The target is Cys-tRNA(Pro)/Cys-tRNA(Cys) deacylase from Clostridiaceae.

Target sequence: MKKVKTNAMRLLEDQNIPYELLSFSLKADAITPEYIAEEIGKEVERIFKTIVTVGTSGNHYVFCLQIIEELDLKKAAKAAGEKSISLIDQRDLLKVAGYEKGGCSPVGMKKLYRTFYDAHALSFDRIIVSAGKRGYQIEVPVEGLLKATEGQTSDLLMETKSIFR

Starting nanobody, numbered sequentially along the chain: QVQLVEYGGGSVQAGGYLRLSCVASGSTSSIFVVGWYRQAPGKERELVASIASNGFTSYADSVKGRFTISRDNAKNTVYLQMNSLKPEDTAVYYCAAAEAGGRRFDYWGQGTQVTVSS

A model of the two together, with the target as the first chain:
């Protein structure tokens, strides 16, 4: 079996950030969040998707949130300081981020874009993001991901309330 | 601007139980996650349990099935029910809270001692 070493993994290793490589088969009829969680043996709530966006300014922004949740574009625009935010055209993902659809990691993109993690990431010591190749995930300390991406947390989900209200 | 105070620590025999409370005051409307951490002498602080504003809870492997985190929003309080306590659960337990926009847990309580004797 060929060893997998992505730009994301290389960057984490260069910064001495530990991670665990996980994989799942792409041969399933449907690649659902639940299928991925079962295949890698992890809680689905720890699996985060990476969404590349463009603001009215033309600048790109990266948002990471639980794979089972949906990004609130108004909250994303507020976090980024943009009038509005939209998903980039899928045809542009490789050019902008350097990753293919289904393999987009927040780590190791072509440029260091402003990166936002939904604040619920802080519920976990480690979360799971794409390794940068379809069928591969990496489990990484949240602290390490924030460092590696110079990221910040923000309120990004469509329905999020303070824990105390 | 957020204050956290832990209550309910103490000493119990192995197999016993304790319930910790974390009472939050101040500007609590921005708090999205509350976690319980513990630190035994000479060891690193570790996340034991957490609860997020969307209701999701998470537990360290060492406490799954024994500890339960919960909340009472009317009282600005998060609880940690600790059952089937073991001597290795002995530690200072800290409540910590995170705001959206922060990089880490920014608010910490002073801690409460839990001691489990065999």
């Amino acid at each position: 079996m060929k060893k997998v070493k992505t730009n994301a993994m290389r960057l984490l290793e260069d910064q001495n950030i530990p991670y665990e490589l996980l994989s799942f088969s792409l041969k399933a009829d449907a690649i659902t969040p639940e299928y991925i969680a079962e295949e890698i043996g992890k809680e689905v709530e720890r699996i985060f998707k990476t969404i590349v966006t463009v603001g009215t300014s033309g600048n790109h922004y990266v948002f990471c949130l639980q794979i089972i949740e949906e990004l609130d574009l108004k909250k994303a625009a507020k976090a980024a300081g943009e009038k509005s935010i939209s998903l980039i055209d899928q045809r542009d993902l490789l050019k902008v981020a350097g990753y293919e659809k289904g393999g987009c990691s927040p780590v190791g993109m072509k440029k260091l874009y402003r990166t936002f993690y939904d604040a619920h990431a802080l519920s976990f010591d480690r979360i799971i993001v794409s390794a940068g190749k379809r069928g591969y995930q990496i489990e990484v300390p949240v602290e390490g991901l924030l460092k590696a991406t110079e990221g910040q947390t923000s309120d990004l989900l469509m329905e999020t309330k303070s824990i105390f209200r | 601007q957020v204050q956290l105070v832990e209550y309910g620590g103490g000493s119990v025999q192995a197999g016993g139980y304790l319930r910790l409370s974390c009472v939050a005051s101040g500007s609590t409307s921005s708090i999205f996650v509350v976690g319980w951490y513990r630190q035994a002498p000479g060891k690193e602080r570790e996340l034991v349990a957490s609860i997020a504003s969307n209701g999701f809870t998470s537990y360290a492997d060492s406490v799954k099935g024994r500890f339960t985190i919960s909340r009472d929003n009317a009282k600005n309080t998060v609880y940690l029910q600790m059952n089937s306590l073991k001597p290795e659960d002995t530690a200072v337990y800290y409540c910590a809270a995170a705001e959206a926009g922060g990089r880490r847990f920014d608010y910490w309580g002073q801690g409460t001692q839990v001691t489990v004797s065999s």

Every structure and binding outcome here is a prediction from modelling, not a measurement.

## Design 1: Thr28 and Gly102

With lysine in place of Thr28 (CDR1) and glutamate in place of Gly102 (CDR3), the nanobody's predicted hold on the target stays about the same. Neither version settles into a reliable pose, so there are no contacts to interpret. The starting sequence remains the working design.

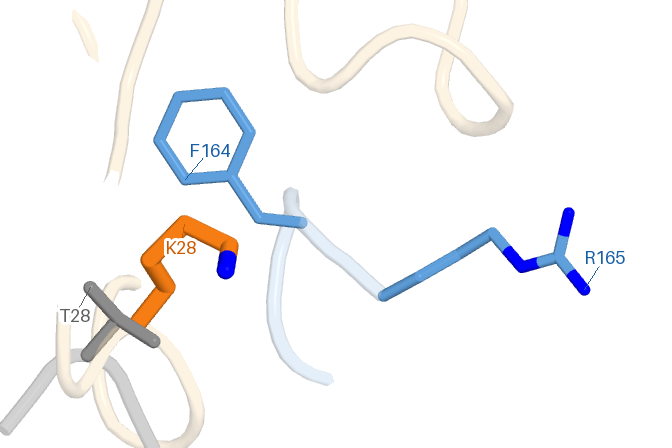
Lysine in place of Thr28 near the target's Phe164 and Arg165, with the old side chain gray, the new one orange and target residues blue. Throughout, dashed lines are the polar contacts of just the one model drawn; the discussion ignores those that don't recur across predictions.

## Design 2: Gly101 and Phe105

The short version for threonine in place of Gly101 and tyrosine in place of Phe105, both in CDR3: better predicted binding. A defined pose appears, with Thr101 grazing the target's Thr153 and Tyr105 hydrogen-bonding to the backbone of its Leu122. Tyrosine's added hydroxyl may help anchor the loop, though neither mutation is tested alone. This becomes the working design.

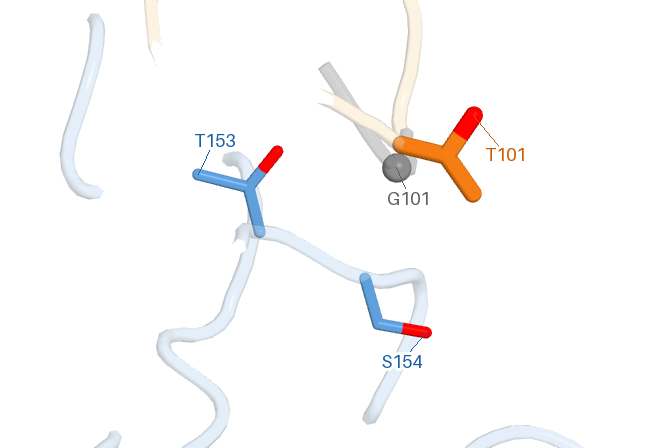
Threonine in place of Gly101, with the target's Thr153 and Ser154.

## Design 3: Phe56 and Arg103

The nanobody with tryptophan in place of Phe56 (CDR2) and valine in place of Arg103 (CDR3) is predicted to underperform the working design. Phe56 lay against the target's Glu45, and Arg103 hydrogen-bonded to the backbone of its Gly151; now the pose is uncertain. The larger ring or the loss of arginine's hydrogen-bonding side chain could be responsible. Both are dropped.

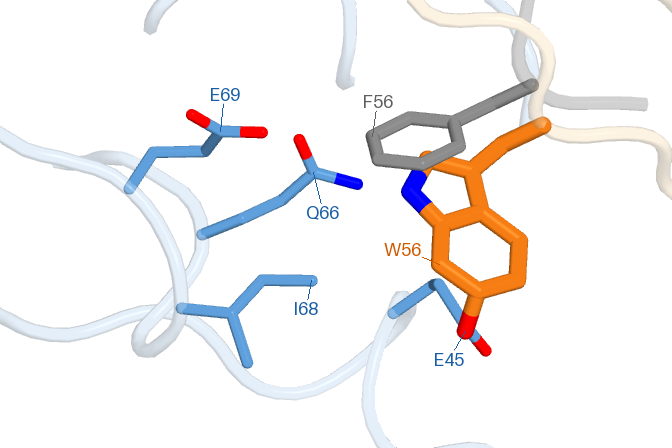
Tryptophan in place of Phe56, with the target's Glu45, Gln66, Ile68 and Glu69.

## Design 4: Val33 and Gly102

The predicted outcome for leucine in place of Val33 (CDR1) and alanine in place of Gly102 is a gain. Valine touched the target's Ser123, and the longer leucine also reaches Leu122, a plausible hydrophobic benefit. Ala102 keeps glycine's backbone hydrogen bond to the target's Thr153.

Elsewhere, the nanobody's Phe32 shifts from Asp155 to His120, its Ser53 trades a hydrogen bond to His120 for contact with Lys161, and its Arg71 loses a hydrogen bond to the Ile163 backbone. Credit cannot be divided between the mutations, and both are kept.

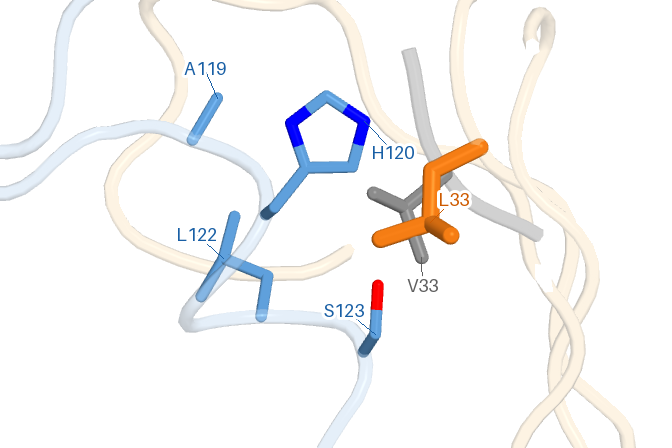
Leucine in place of Val33, with the target's Ala119, His120, Leu122 and Ser123.

## Design 5: Ile31

Provided arginine is present in place of Ile31 (CDR1), the predicted hold loosens sharply. Ile31 rested against Ile163 and Phe164 in the target's C-terminal tail, while hydrogen-bonding through its backbone to Ser162 and Ile163. With arginine, no dependable pose remains, perhaps because a long, charged side chain suits those hydrophobic partners poorly. Ile31 stays.

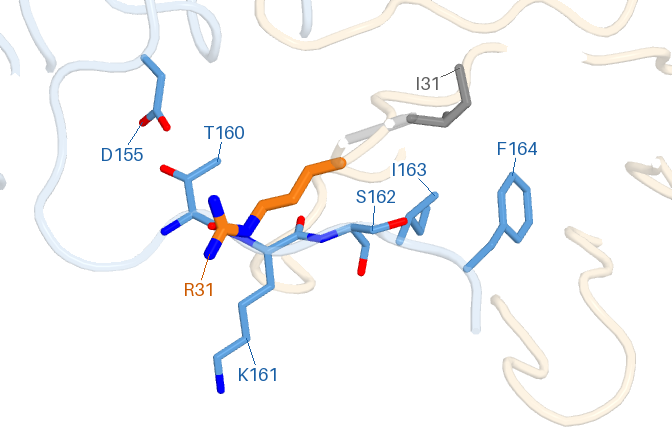
Arginine in place of Ile31, laid onto the earlier pose beside the target's Ser162, Ile163 and Phe164.

## Design 6: Leu33

In brief, isoleucine in place of Leu33 gives much better predicted binding. Both isomers contact the target's Leu122 and Ser123, so the visible differences lie elsewhere. The nanobody's Ser58 now meets Ser123, and its Ala100 forms backbone hydrogen bonds with Thr153 and Ser154, although its Ser53 leaves Lys161. Isoleucine's branch close to the backbone may seat the surrounding loops better. This becomes the working design.

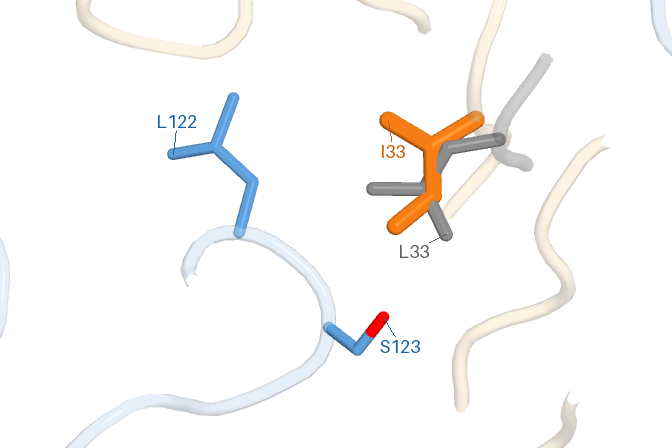
Isoleucine in place of Leu33, with the target's Leu122 and Ser123.

## Design 7: Ser50 and Ser58

The nanobody with threonine in place of Ser50 and tyrosine in place of Ser58, both in CDR2, is predicted to fall far short of the working design. Thr50 preserves serine's packing and hydrogen bond to the backbone of the target's Ser123. Tyr58 keeps contact with the target's Phe124 but exchanges Ser123 for Arg46. Added bulk may crowd this patch, though either mutation could be the cause. Neither is kept.

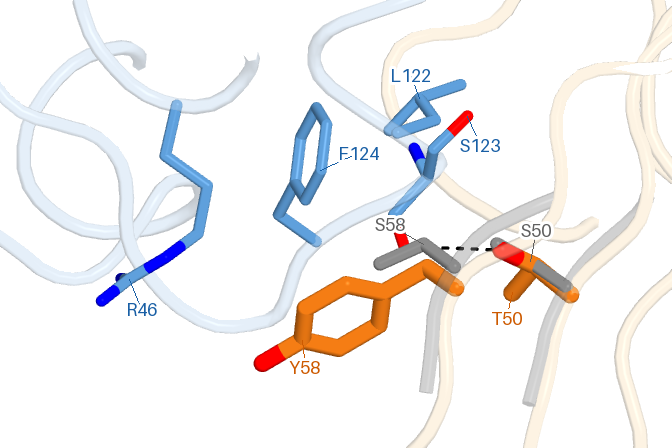
Threonine in place of Ser50 and tyrosine in place of Ser58, with the target's Arg46, Leu122, Ser123 and Phe124.

## Design 8: Ile31 and Tyr105

Against the working design, tyrosine in place of Ile31 and glutamine in place of Tyr105 bring a large predicted loss. The model no longer places the nanobody reliably. The pair removes both the isoleucine fitted against the target's tail and the tyrosine that leaned on its Leu122 and hydrogen-bonded to that backbone. Either could matter, and both mutations are discarded.

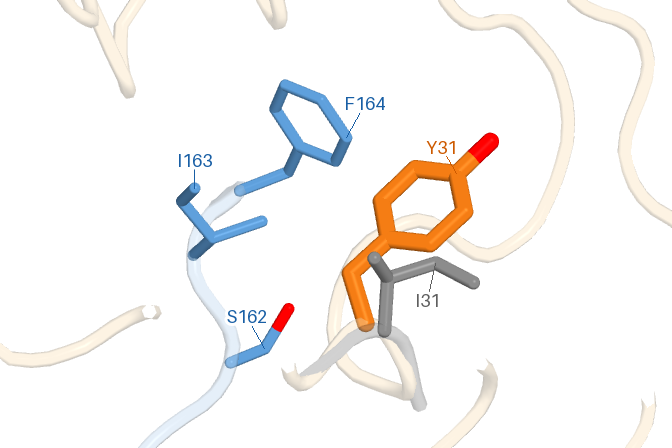
Tyrosine in place of Ile31, laid onto the earlier pose beside the target's Ser162, Ile163 and Phe164.

## Design 9: Asn54

With aspartate in place of Asn54 (CDR2), the predicted hold is essentially unchanged. The hydrogen bond to the target's His120 survives, although asparagine's packing against it does not. The site seems to accept a small polar partner, whether neutral or acidic. The working design keeps Asn54.

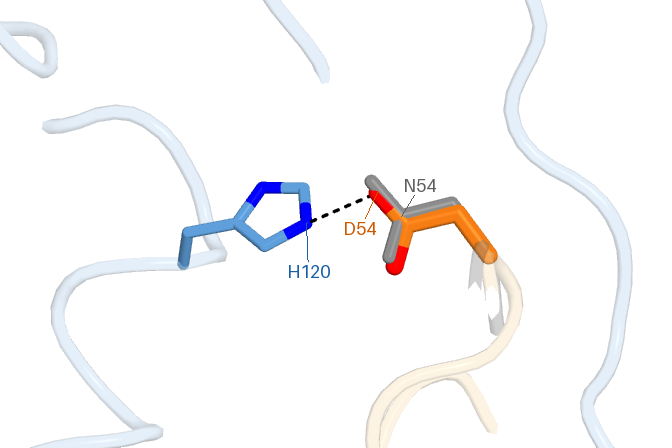
Aspartate in place of Asn54, with the target's His120.

## Design 10: Ile31 and Tyr105

The short version for asparagine in place of Ile31 and isoleucine in place of Tyr105: much worse predicted binding. The pose is again unresolved. Asparagine offers little hydrophobic surface to the target's Ile163 and Phe164, and isoleucine has no hydroxyl for the backbone of its Leu122. The two effects cannot be separated, and neither mutation is carried forward.

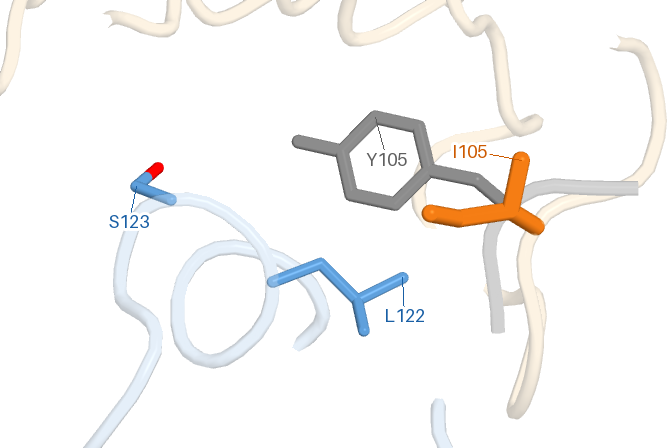
Isoleucine in place of Tyr105, laid onto the earlier pose beside the target's Leu122 and Ser123.

## Design 11: Ser53 and Arg104

The nanobody with proline in place of Ser53 (CDR2) and alanine in place of Arg104 (CDR3) is expected to bind less well than the working design. Ser53 touched the target's Ser162 and hydrogen-bonded to the backbone of its Lys161; proline merely rests against both. Position 104 only brushes the target's Leu122 either way.

The nanobody's Arg71 and Asn73 pick up contacts with the target's tail, but its Asn54 loses the hydrogen bond to His120. Proline may distort CDR2, though it is not tested alone. Both are dropped.

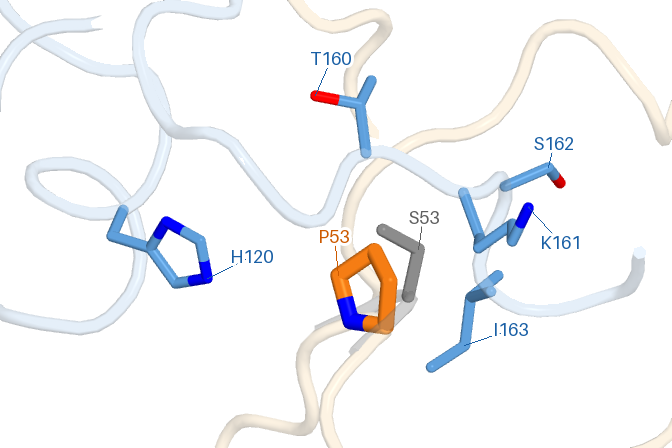
Proline in place of Ser53, with the target's His120, Lys161 and Ser162.

## Design 12: Thr57

The predicted outcome for isoleucine in place of Thr57 (CDR2) is a large loss. Neither residue makes lasting contact with the target. The nanobody's Ser58 slips off Ser123 while its Asn73 gains Phe164, which suggests an indirect effect but hardly explains its size. The working design is unchanged.

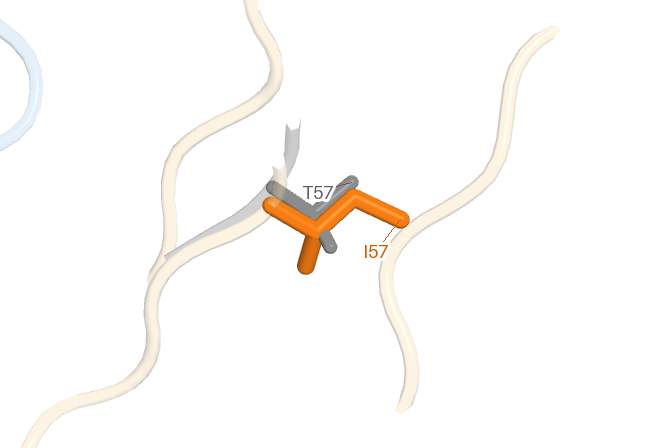
Isoleucine in place of Thr57, with no target residue close enough to be drawn.

## Design 13: Ser58

Provided alanine is present in place of Ser58, the predicted hold stays about level. Alanine touches the target's Ser123 and Phe124 just as serine did, so the hydroxyl appears dispensable. The working design retains Ser58.

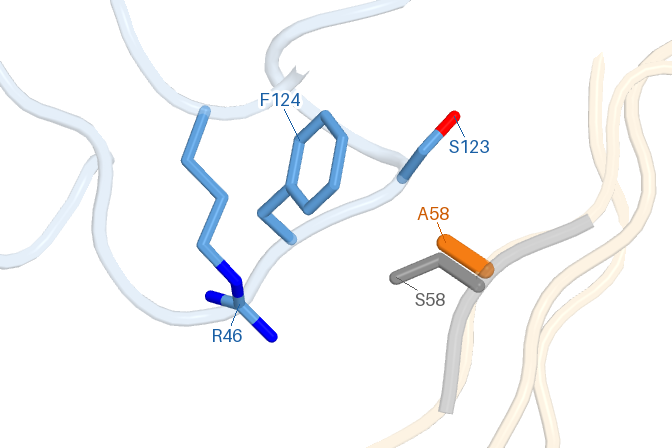
Alanine in place of Ser58, with the target's Arg46, Ser123 and Phe124.

## Design 14: Ala102

In brief, tyrosine in place of Ala102 gives much worse predicted binding. Ala102 hydrogen-bonded through its backbone to the target's Thr153, and with tyrosine the pose becomes unreliable. Glycine made the same bond, so a large ring may obstruct the loop's close approach. The earlier glutamate says little, since that comparison had no pose to disturb. Ala102 stays.

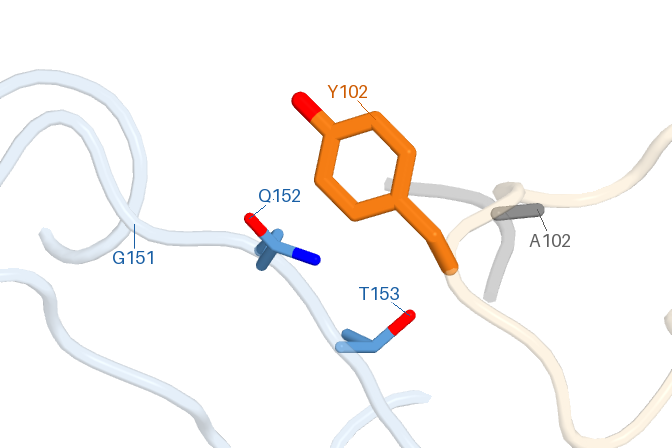
Tyrosine in place of Ala102, with the target's Gly151, Gln152 and Thr153.

## Design 15: Ser53 and Thr57

The nanobody with arginine in place of Ser53 and isoleucine in place of Thr57 is predicted to outbind the working design. Serine's contacts with the target's Lys161 and Ser162 disappear, and neither new residue touches the target consistently, so the contacts do not explain the gain. Ile57 alone was strongly unfavorable, which means Arg53 reverses the outcome in that background; arginine by itself is untested. Both join the working design.

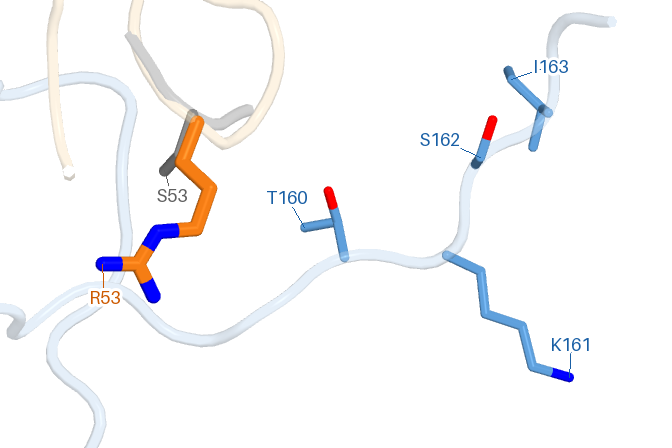
Arginine in place of Ser53, with the target's Thr160, Lys161, Ser162 and Ile163.

## Design 16: Phe56 and Ser58

For tyrosine in place of Phe56 and glycine in place of Ser58, the predicted outcome is a large loss. Tyr56 meets the same target residues as phenylalanine: Glu45, His120, Ser123 and Phe124. Gly58 gives up serine's contact with Phe124 and only skims Ser123. Lost packing, a looser backbone or a poorly accommodated tyrosine hydroxyl could each contribute. Neither mutation is kept.

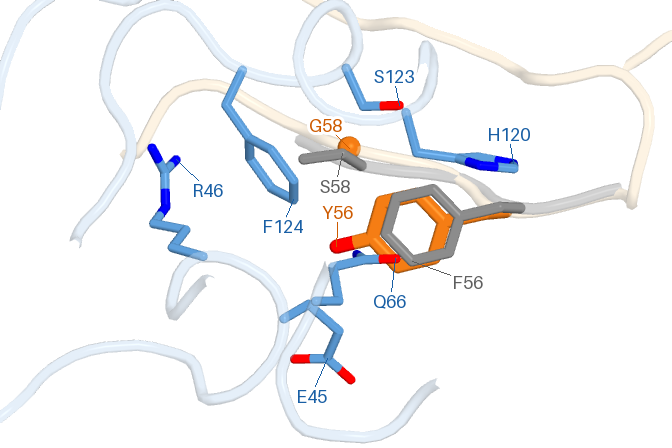
Tyrosine in place of Phe56 and glycine in place of Ser58, with the target's Glu45, His120, Ser123 and Phe124.

## Design 17: Phe32

With leucine in place of Phe32 (CDR1), the predicted hold weakens greatly. Leucine still touches the target's Ala119 and His120 but no longer reaches Asp155. The nanobody's Ile33 also loses Ser123, and its Asn54 and Phe56 both lose His120, suggesting that the aromatic ring helps position its neighbors. Phe32 stays.

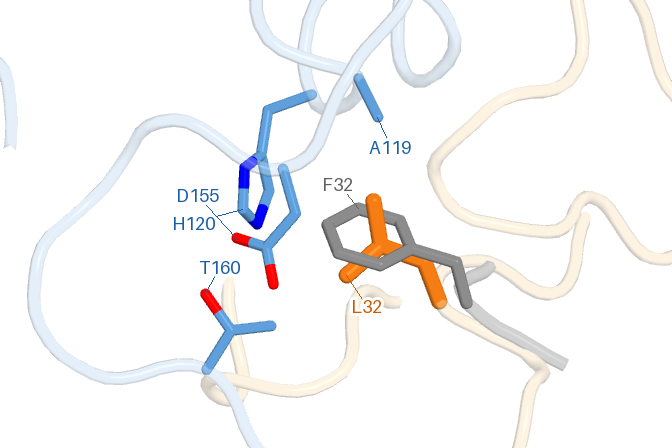
Leucine in place of Phe32, with the target's Ala119, His120, Asp155 and Thr160.

## What this target wants

The best overall is design 15, predicted to bind far better than the start, with a confidently modelled interface. It carries Ile33, Arg53, Ile57, Thr101, Ala102 and Tyr105.

Final sequence: QVQLVEYGGGSVQAGGYLRLSCVASGSTSSIFIVGWYRQAPGKERELVASIARNGFISYADSVKGRFTISRDNAKNTVYLQMNSLKPEDTAVYYCAAAEATARRYDYWGQGTQVTVSS

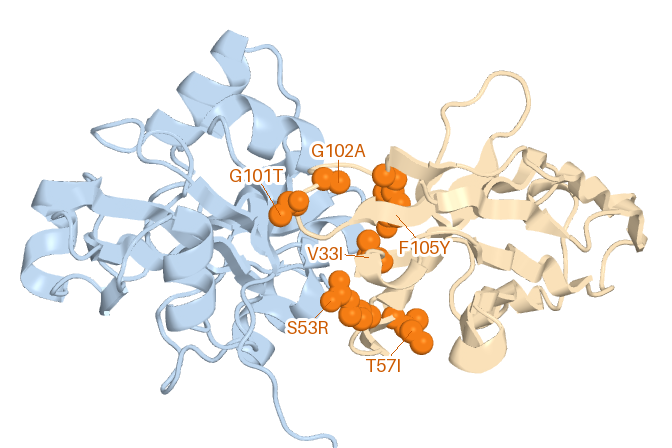
The whole final complex, with the target pale blue, the nanobody pale orange and side chains that differ from the start as orange spheres.

The predictions favor close packing around the target's Ala119 to Phe124. On the nanobody, that means an aromatic Phe32 against Ala119, His120 and Asp155, a branched Ile33 against Leu122 and Ser123, and Phe56 spanning Glu45 to Phe124. Small residues suit the rest of this patch: Ser50 bonding to the Ser123 backbone, asparagine or aspartate at 54 for His120, and serine or alanine at 58. From the framework, Leu47 touches Phe124 and Lys64 forms a salt bridge with Glu43, although Asp61 lies near that same negative charge.

In CDR3, the models favor hydrogen bonds involving the target's backbone: Tyr105 to Leu122, Arg103 to Gly151, and the Ala100 main chain along Thr153 and Ser154. They also favor keeping position 102 small and retaining Ile31, whose every replacement accompanies a lost pose, although it is not among the final contacts.

The predictions argue against arginine at 31, leucine at 32, tyrosine at 102, and Ile57 without Arg53. Larger rings at 56, tyrosine or glycine at 58, threonine at 50, proline at 53, and replacing Arg103, Arg104 or Tyr105 also look unfavorable, but that evidence comes only from paired mutations.